The target was an ESAT-6-like protein from Novacetimonas. Its binding site ran along its helices, where aliphatic and aromatic side chains lay among polar ones.

Target sequence: MIDTTALIGVLNDYDAALLRSREAIQAAFEQLEQSWTMFATVYSGQAAEQFADMFNASVLKMRECNEAMDAIQKALQVRIEVLTRLDTAGAGI

The starting design was a three-helix minibinder of 89 residues: DDELIEKAKKIFEKAKKEFLEKFEKIIFPQFKDNKRLRKIAEKWKKRMSKLYGKGEDDFLDAIKLMKEAGFSDKEIEELINKFRRIFEQ

Backbone model:
């Protein structure tokens, strides 16, 4: 990619895709939490506790990944804004 | 560069592999005699596997964009190490 205008377009597409991905991940976690809550009211014991521990650990890791991806998105937005200003001044590439 | 891309792939693929191994060896056998619990657990496995895959794709796209936007290899490697630490907790 060597054109700032093209880079801005790719970033906009990425932002839209990332937003949809974050919403899908959040919805999947809410659905899993709802299923777990219903399950836990009926089932207890060591197997249920091991499943809960694995589920909770996975959710925390994916939530941290989502937070990290949000920070990357914001850093990209800032950098592309700078590149846009430089391209307006004739800097490009 | 290709080295940073491969490093990032290994992080997510390792995390996905470890999740699937724990599921198959520890979780699934405990529910094999209960069809309803097995179906719920299988659905959770599928959804988590999809989330690992989507996360990997998004991260690799971000790395490519960061390179095109002029981020240094050092800045990108720092973010890769941040993700590695998340999964190694």
């Amino acid at each position: 990619m060597i054109d700032t205008t093209a880079l801005i377009g790719v970033l906009n597409d990425y932002d839209a895709a990332l937003l949809r991905s974050r919403e899908a991940i959040q919805a999947a976690f809410e659905q899993l939490e709802q299923s777990w809550t219903m399950f836990a009211t009926v089932y207890s014991g060591q197997a249920a506790e091991q499943f809960a521990d694995m589920f909770n650990a996975s959710v925390l890791k994916m939530r941290e990944c989502n937070e990290a991806m949000d920070a990357i998105q914001k850093a990209l937005q800032v950098r592309i804004e700078v590149l846009t200003r430089l391209d307006t001044a004739g800097a490009g590439i | 560069d290709d080295e940073l891309i491969e490093k990032a792939k290994k992080i997510f693929e390792k995390a996905k592999k470890e999740f699937l191994e724990k599921f198959e060896k520890i979780i699934f056998p405990q529910f094999k005699d209960n069809k309803r619990l097995r179906k719920i657990a299988e659905k959770w496995k599928k959804r988590m596997s999809k989330l690992y895959g989507k996360g990997e794709d998004d991260f690799l796209d971000a790395i490519k964009l960061m390179k095109e936007a002029g981020f240094s290899d050092k800045e990108i490697e720092e973010l890769i190490n941040k993700f590695r630490r998340i999964f190694e907790q």

All structures and binding outcomes described here were computed, not measured. Each trial mutated the template, the best design so far, and was compared with it.

## Trial 1

E68->D/F71->M was predicted to be neutral, and the template was kept. Position 68, in helix 2, only grazed target L7 with either acid. Loop residue F71 had rested on target A75 and R79, whereas methionine just brushed A75, apparently at little net cost.

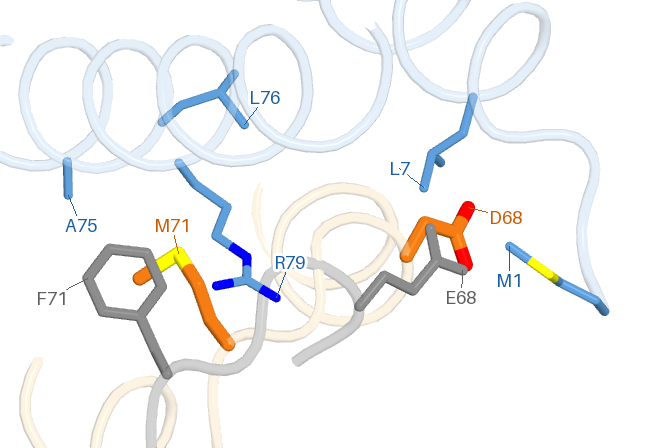
E68->D/F71->M near target L7, A75 and R79, with old side chains gray, new ones orange and target residues blue. Each close-up shows one of several predicted models, with close polar atoms joined by dashes; the description keeps to bonds found in a majority of the models.

## Trial 2

F19->R/E68->T left predicted affinity about the same and was not adopted. In helix 1, arginine gave up the ring's packing on target M54, while threonine remained marginal to target L7. New contacts from binder F12 and L51 to target M62 may have compensated.

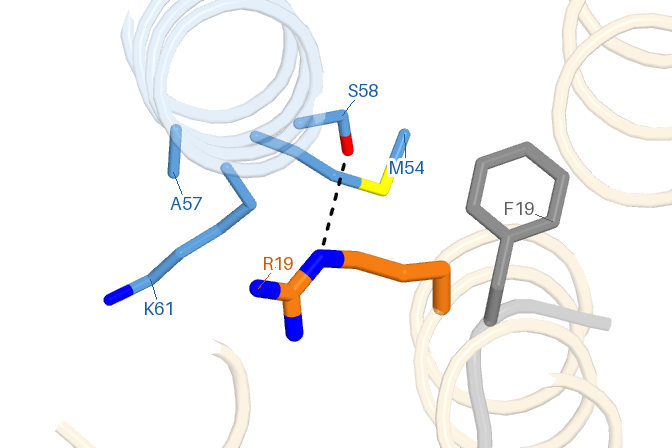
F19->R beside target M54, S58 and K61.

## Trial 3

With R47->I/M66->L, predicted affinity increased, and the variant became the template. In helix 2, isoleucine kept arginine's contact with target L32 and exchanged Q31 for A28. L66 reached target I72 as well as L76. Both branched, nonpolar side chains plausibly suited these hydrophobic patches, though their contributions could not be separated.

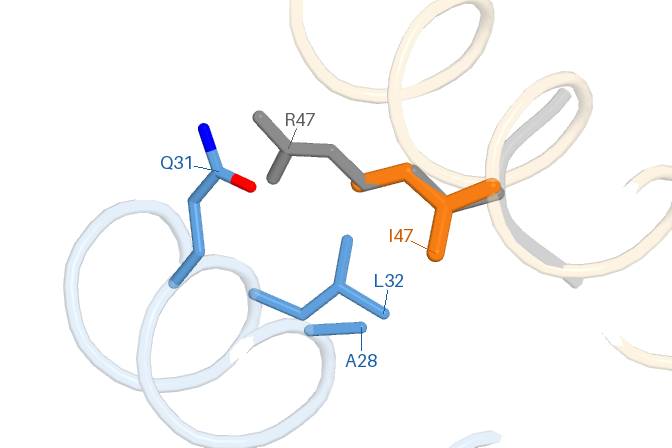
R47->I beside target A28, Q31 and L32.

## Trial 4

L65->F/I86->V was predicted to be deleterious and was discarded. The ring at 65 gained target L11 but lost L76, while V86, in helix 3, retained isoleucine's partners. Binder F59 and L66 both lost target I72, suggesting disturbed packing nearby.

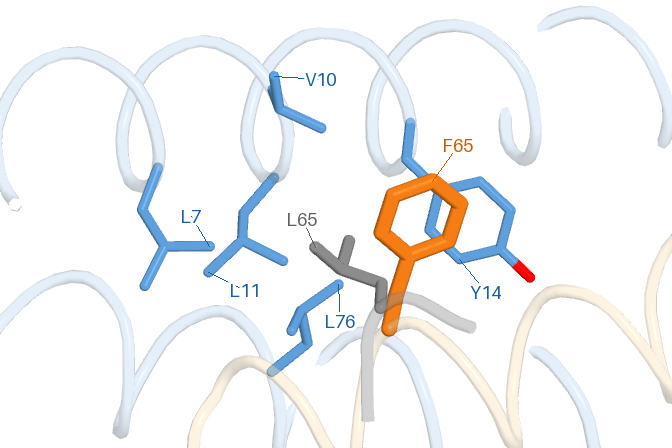
L65->F among target V10, L11, Y14 and L76.

## Trial 5

L37->K/A62->P sharply decreased predicted affinity, leaving the template unchanged. No reliable binding pose emerged. Lysine put a charge where leucine had met target F39 and Y43, and proline, which lacks a backbone amide hydrogen, may have distorted helix 2.

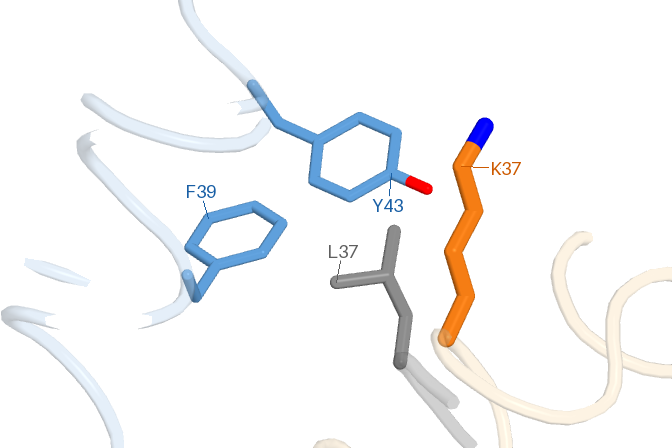
L37->K, overlaid on the template's pose, near target F39 and Y43.

## Trial 6

A62->V/I86->Q was predicted to be strongly deleterious and was dropped. The model could not place this variant with confidence. Valine added bulk facing target Y14, M69 and I72, while glutamine made the contact with target K61, E64 and C65 more polar. Either could have been responsible.

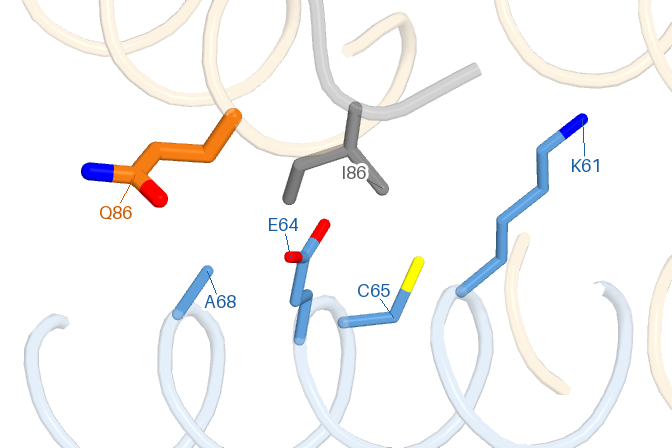
I86->Q, overlaid on the template's pose, near target K61, E64 and C65.

## Trial 7

For L65->Y/F83->W, predicted affinity fell steeply, so the template stood. Tyrosine, like phenylalanine before it, traded target L76 for L11. W83, in helix 3, kept target C65, A68, M69 and I72. The larger rings may have fitted poorly, but the contacts did not explain so large a loss.

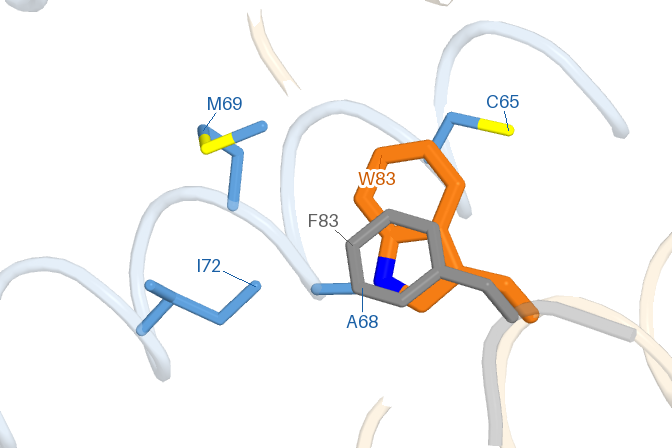
F83->W against target C65, A68, M69 and I72.

## Trial 8

L37->E/L66->H was rejected after a large decrease in predicted affinity. Its pose was uncertain. Both mutations replaced leucines facing hydrophobic surface, target F39 and Y43 for one and I72 and L76 for the other, where burying polar groups would probably be costly.

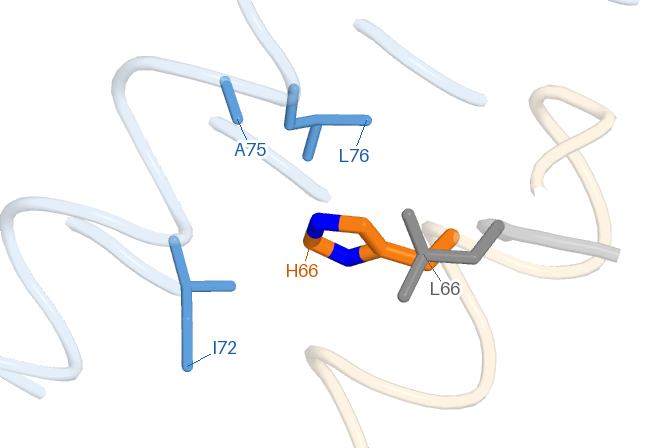
L66->H near target I72, A75 and L76.

## Trial 9

L37->M/D58->F was predicted to be deleterious and was set aside. Methionine preserved the contacts with target F39 and Y43. In helix 2, F58 lay against target L18, S21 and M69 but could not make aspartate's hydrogen bond to S21, which may have mattered more than the added packing.

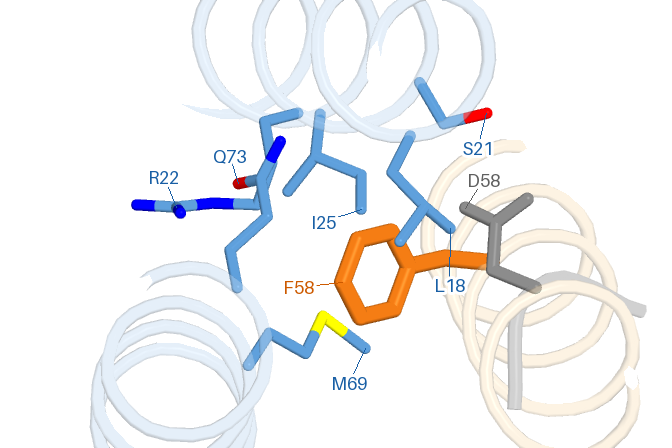
D58->F beside target L18, S21 and M69.

## Trial 10

Predicted affinity decreased with F31->L/L66->S, which was not kept. In helix 1, F31 had spanned target F39, A47 and F51, but leucine reached only F51. Serine lost target I72 and scarcely met L76. Both smaller side chains probably left hydrophobic surface uncovered.

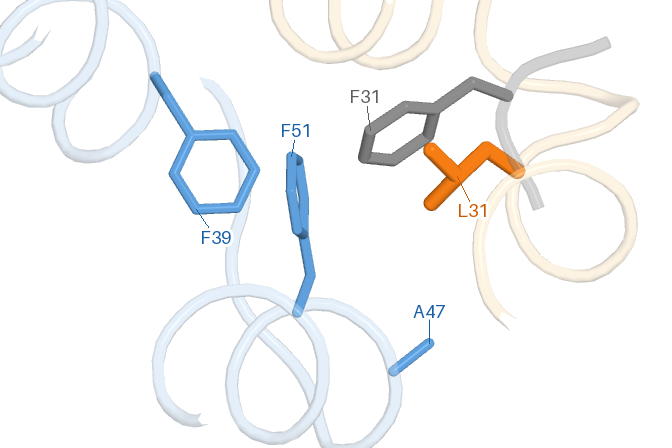
F31->L near target F39, A47 and F51.

## Trial 11

I47->S/F83->Y lowered predicted affinity, and the template remained. Serine kept target L32 but lost A28. Y83 formed a hydrogen bond to the backbone of target C65 while losing M69 and I72, so the new bond apparently did not repay the lost nonpolar contact.

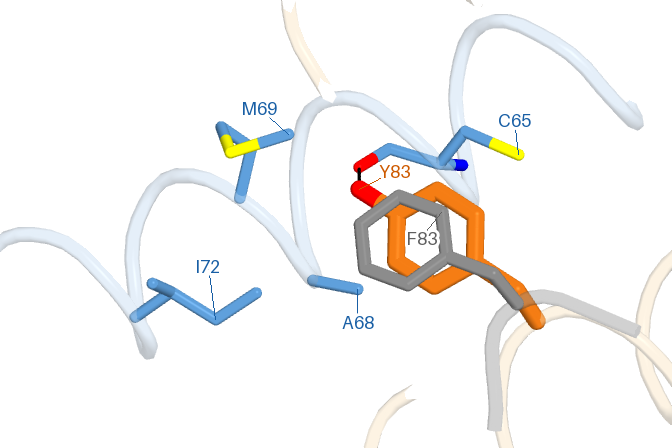
F83->Y near target C65, A68, M69 and I72.

## Trial 12

E68->K/F87->L was predicted to be beneficial and was carried forward. Position 68 moved from target I2 to L7, which lysine's long aliphatic stem could cover. Near the end of helix 3, L87 left target C65 to pack on K61, with a backbone hydrogen bond. Either rearrangement might have supplied the gain.

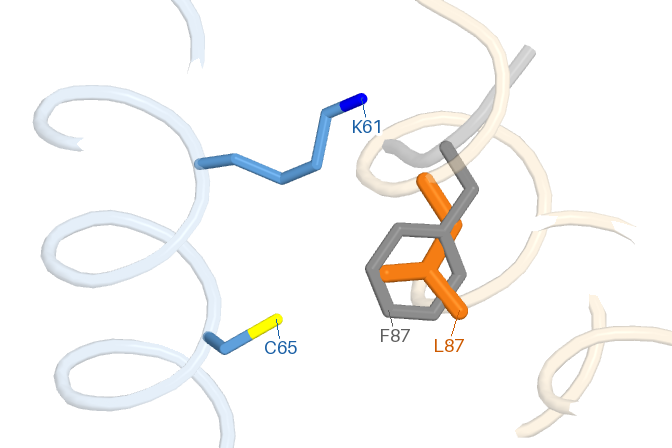
F87->L beside target K61 and C65.

## Trial 13

A62->V/K82->R greatly decreased predicted affinity and was discarded. Valine pressed on target Y14, M69 and I72, which alanine had only skimmed, and R82 in helix 3 made closer contact with target A68. Binder F59, however, lost target I72. Together with the earlier valine and proline variants, this suggested little room at 62, although no trial changed it alone.

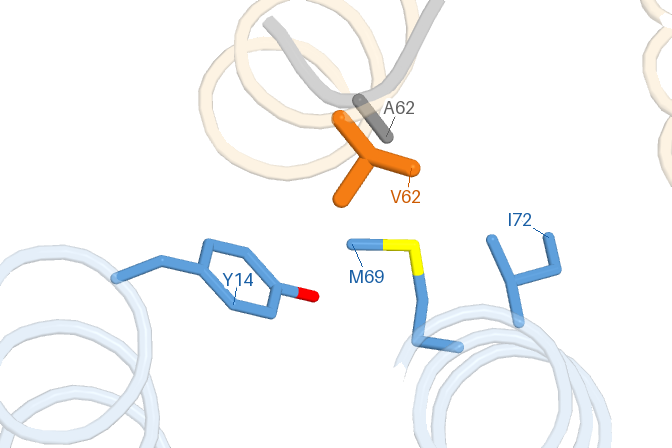
A62->V against target Y14, M69 and I72.

## Trial 14

F31->P/Y52->L was predicted to be deleterious and was not retained. F31 had covered target A47 and F51, and Y52, in helix 2, had met target K61. Neither replacement kept a stable contact. Proline may also have disturbed helix 1, since binder Q30 lost its hydrogen bond to target Q50.

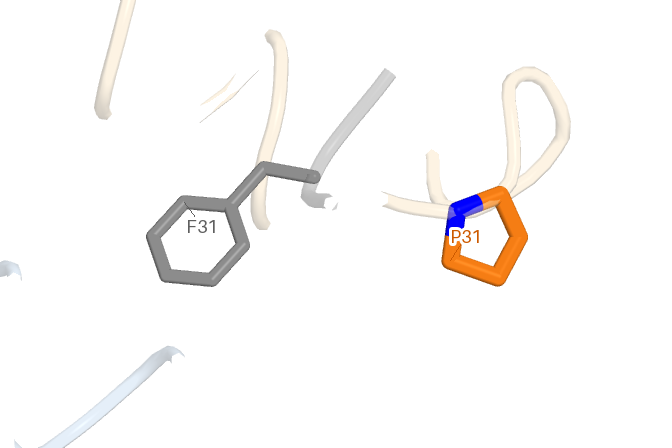
F31->P, with the template overlaid on the new pose and no target residue near enough to draw.

## Trial 15

A69->I/I86->Y brought a large drop in predicted affinity, so the template stayed. At the end of helix 2, isoleucine packed on target L7, L11 and R79, where alanine had made only light contact. Y86 shifted from target K61 toward E67 and A68. The added bulk may have displaced other contacts, as binder L66 lost target I72.

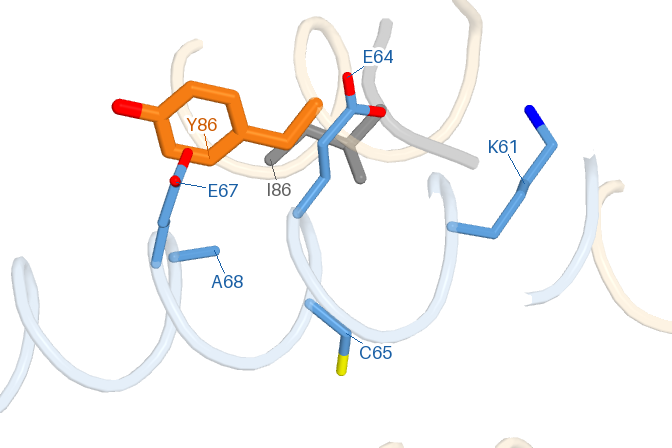
I86->Y near target K61, E64, E67 and A68.

## Trial 16

L79->V/Q89->I increased predicted affinity and gave a new template. In helix 3, valine largely withdrew from target I72, and the terminal I89 lost glutamine's hydrogen bond to target E64. These local losses did not explain the gain. It may have been indirect, since binder F12 now reached target C65, and F19 reached target F55 and S58.

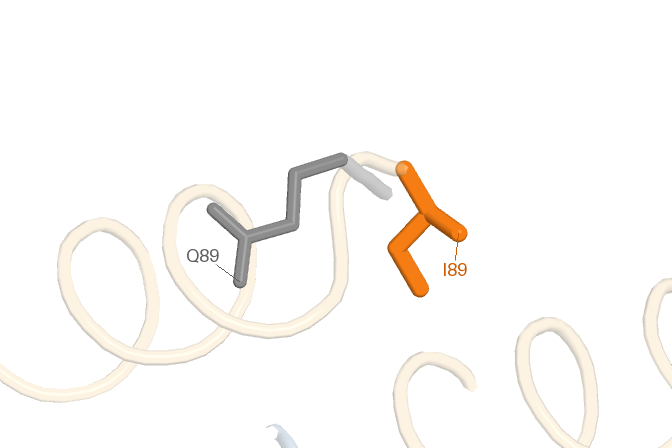
Q89->I, with the previous template overlaid on the new pose and no target residue near enough to draw.

## Trial 17

Q30->L/D58->Q was predicted to be strongly deleterious and was dropped. Leucine kept target A47 but could not hydrogen-bond to Q50. Q58 kept target L18 but lost M69 and the bond to S21. Removing these two polar anchors probably contributed to the decline.

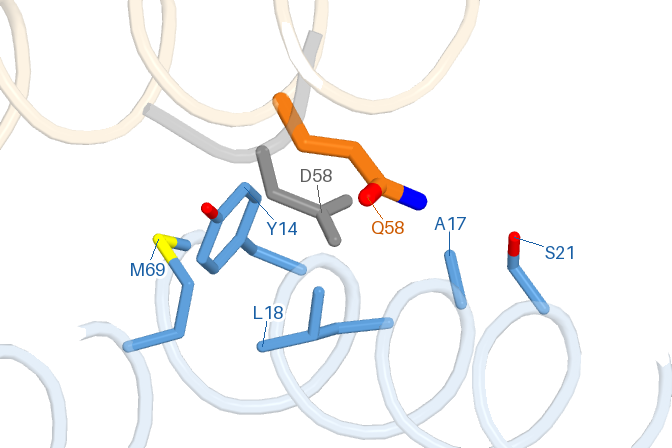
D58->Q near target L18, S21 and M69.

## Trial 18

With F19->L/N34->Y, predicted affinity decreased sharply, and the template was kept. Leucine lost target F55 and only brushed M54 and S58. Loop residue 34, previously just within reach of target Y43, made no lasting contact. Arginine had been tolerated at 19 earlier, so the ring may have become important only once it packed more extensively.

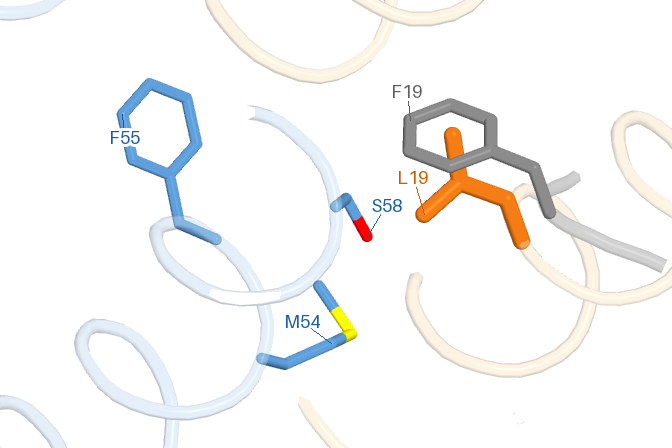
F19->L near target M54, F55 and S58.

## Trial 19

F19->Y/A69->P was predicted to be highly deleterious and was rejected. Tyrosine held target M54 but lost F55 and S58, perhaps because its hydroxyl fitted poorly there. Proline met target L76 but lost alanine's backbone hydrogen bond to R79, and may have strained the end of helix 2.

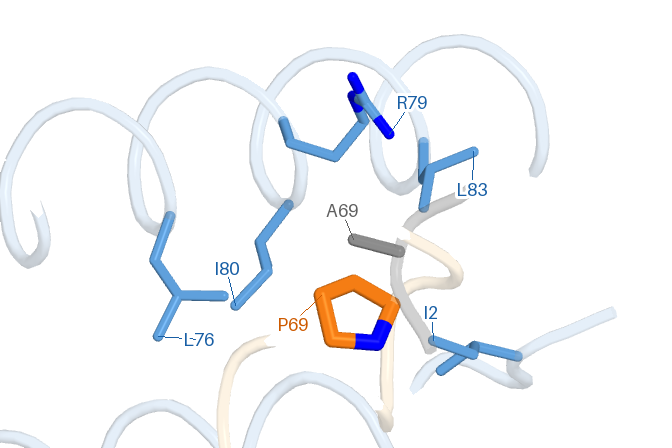
A69->P near target L76, R79 and L83.

## The final design

The best design came from trial 16 and carried R47->I/M66->L/E68->K/L79->V/F87->L/Q89->I. Its predicted affinity was far higher than that of the starting design, and its interface was modelled with confidence.

Final sequence: DDELIEKAKKIFEKAKKEFLEKFEKIIFPQFKDNKRLRKIAEKWKKIMSKLYGKGEDDFLDAIKLLKKAGFSDKEIEEVINKFRRILEI

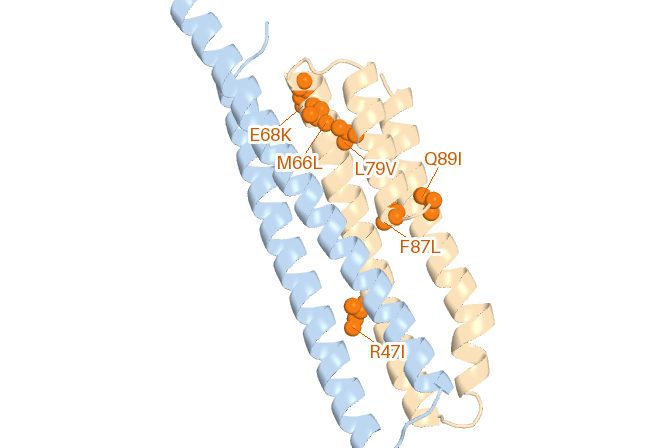
The final complex, with the target pale blue, the binder pale orange and mutated side chains as orange spheres.

The predictions favored a long hydrophobic interface, although paired mutations left each position's role an inference. Binder F19, F23, I27, F31, W44 and M48 covered the target surface around F51, M54 and F55, with a nonpolar residue at 37 against target F39 and Y43. Further along, leucines at 65 and 66 suited target Y14, I72 and L76, and phenylalanine at 83 suited target C65, A68, M69 and I72. Isoleucine at 47, lysine at 68, valine at 79, leucine at 87 and isoleucine at 89 all arrived in beneficial pairs, though not all kept direct contacts.

The favored designs also retained hydrogen bonds from binder Q30 to target Q50 and from binder D58 to target S21, along with small alanines at 62 and 69. The predictions argued against charged or polar residues at 37 and 66, larger rings at 65, 83 and 86, replacing F19 once it reached target F55, and prolines within the helices.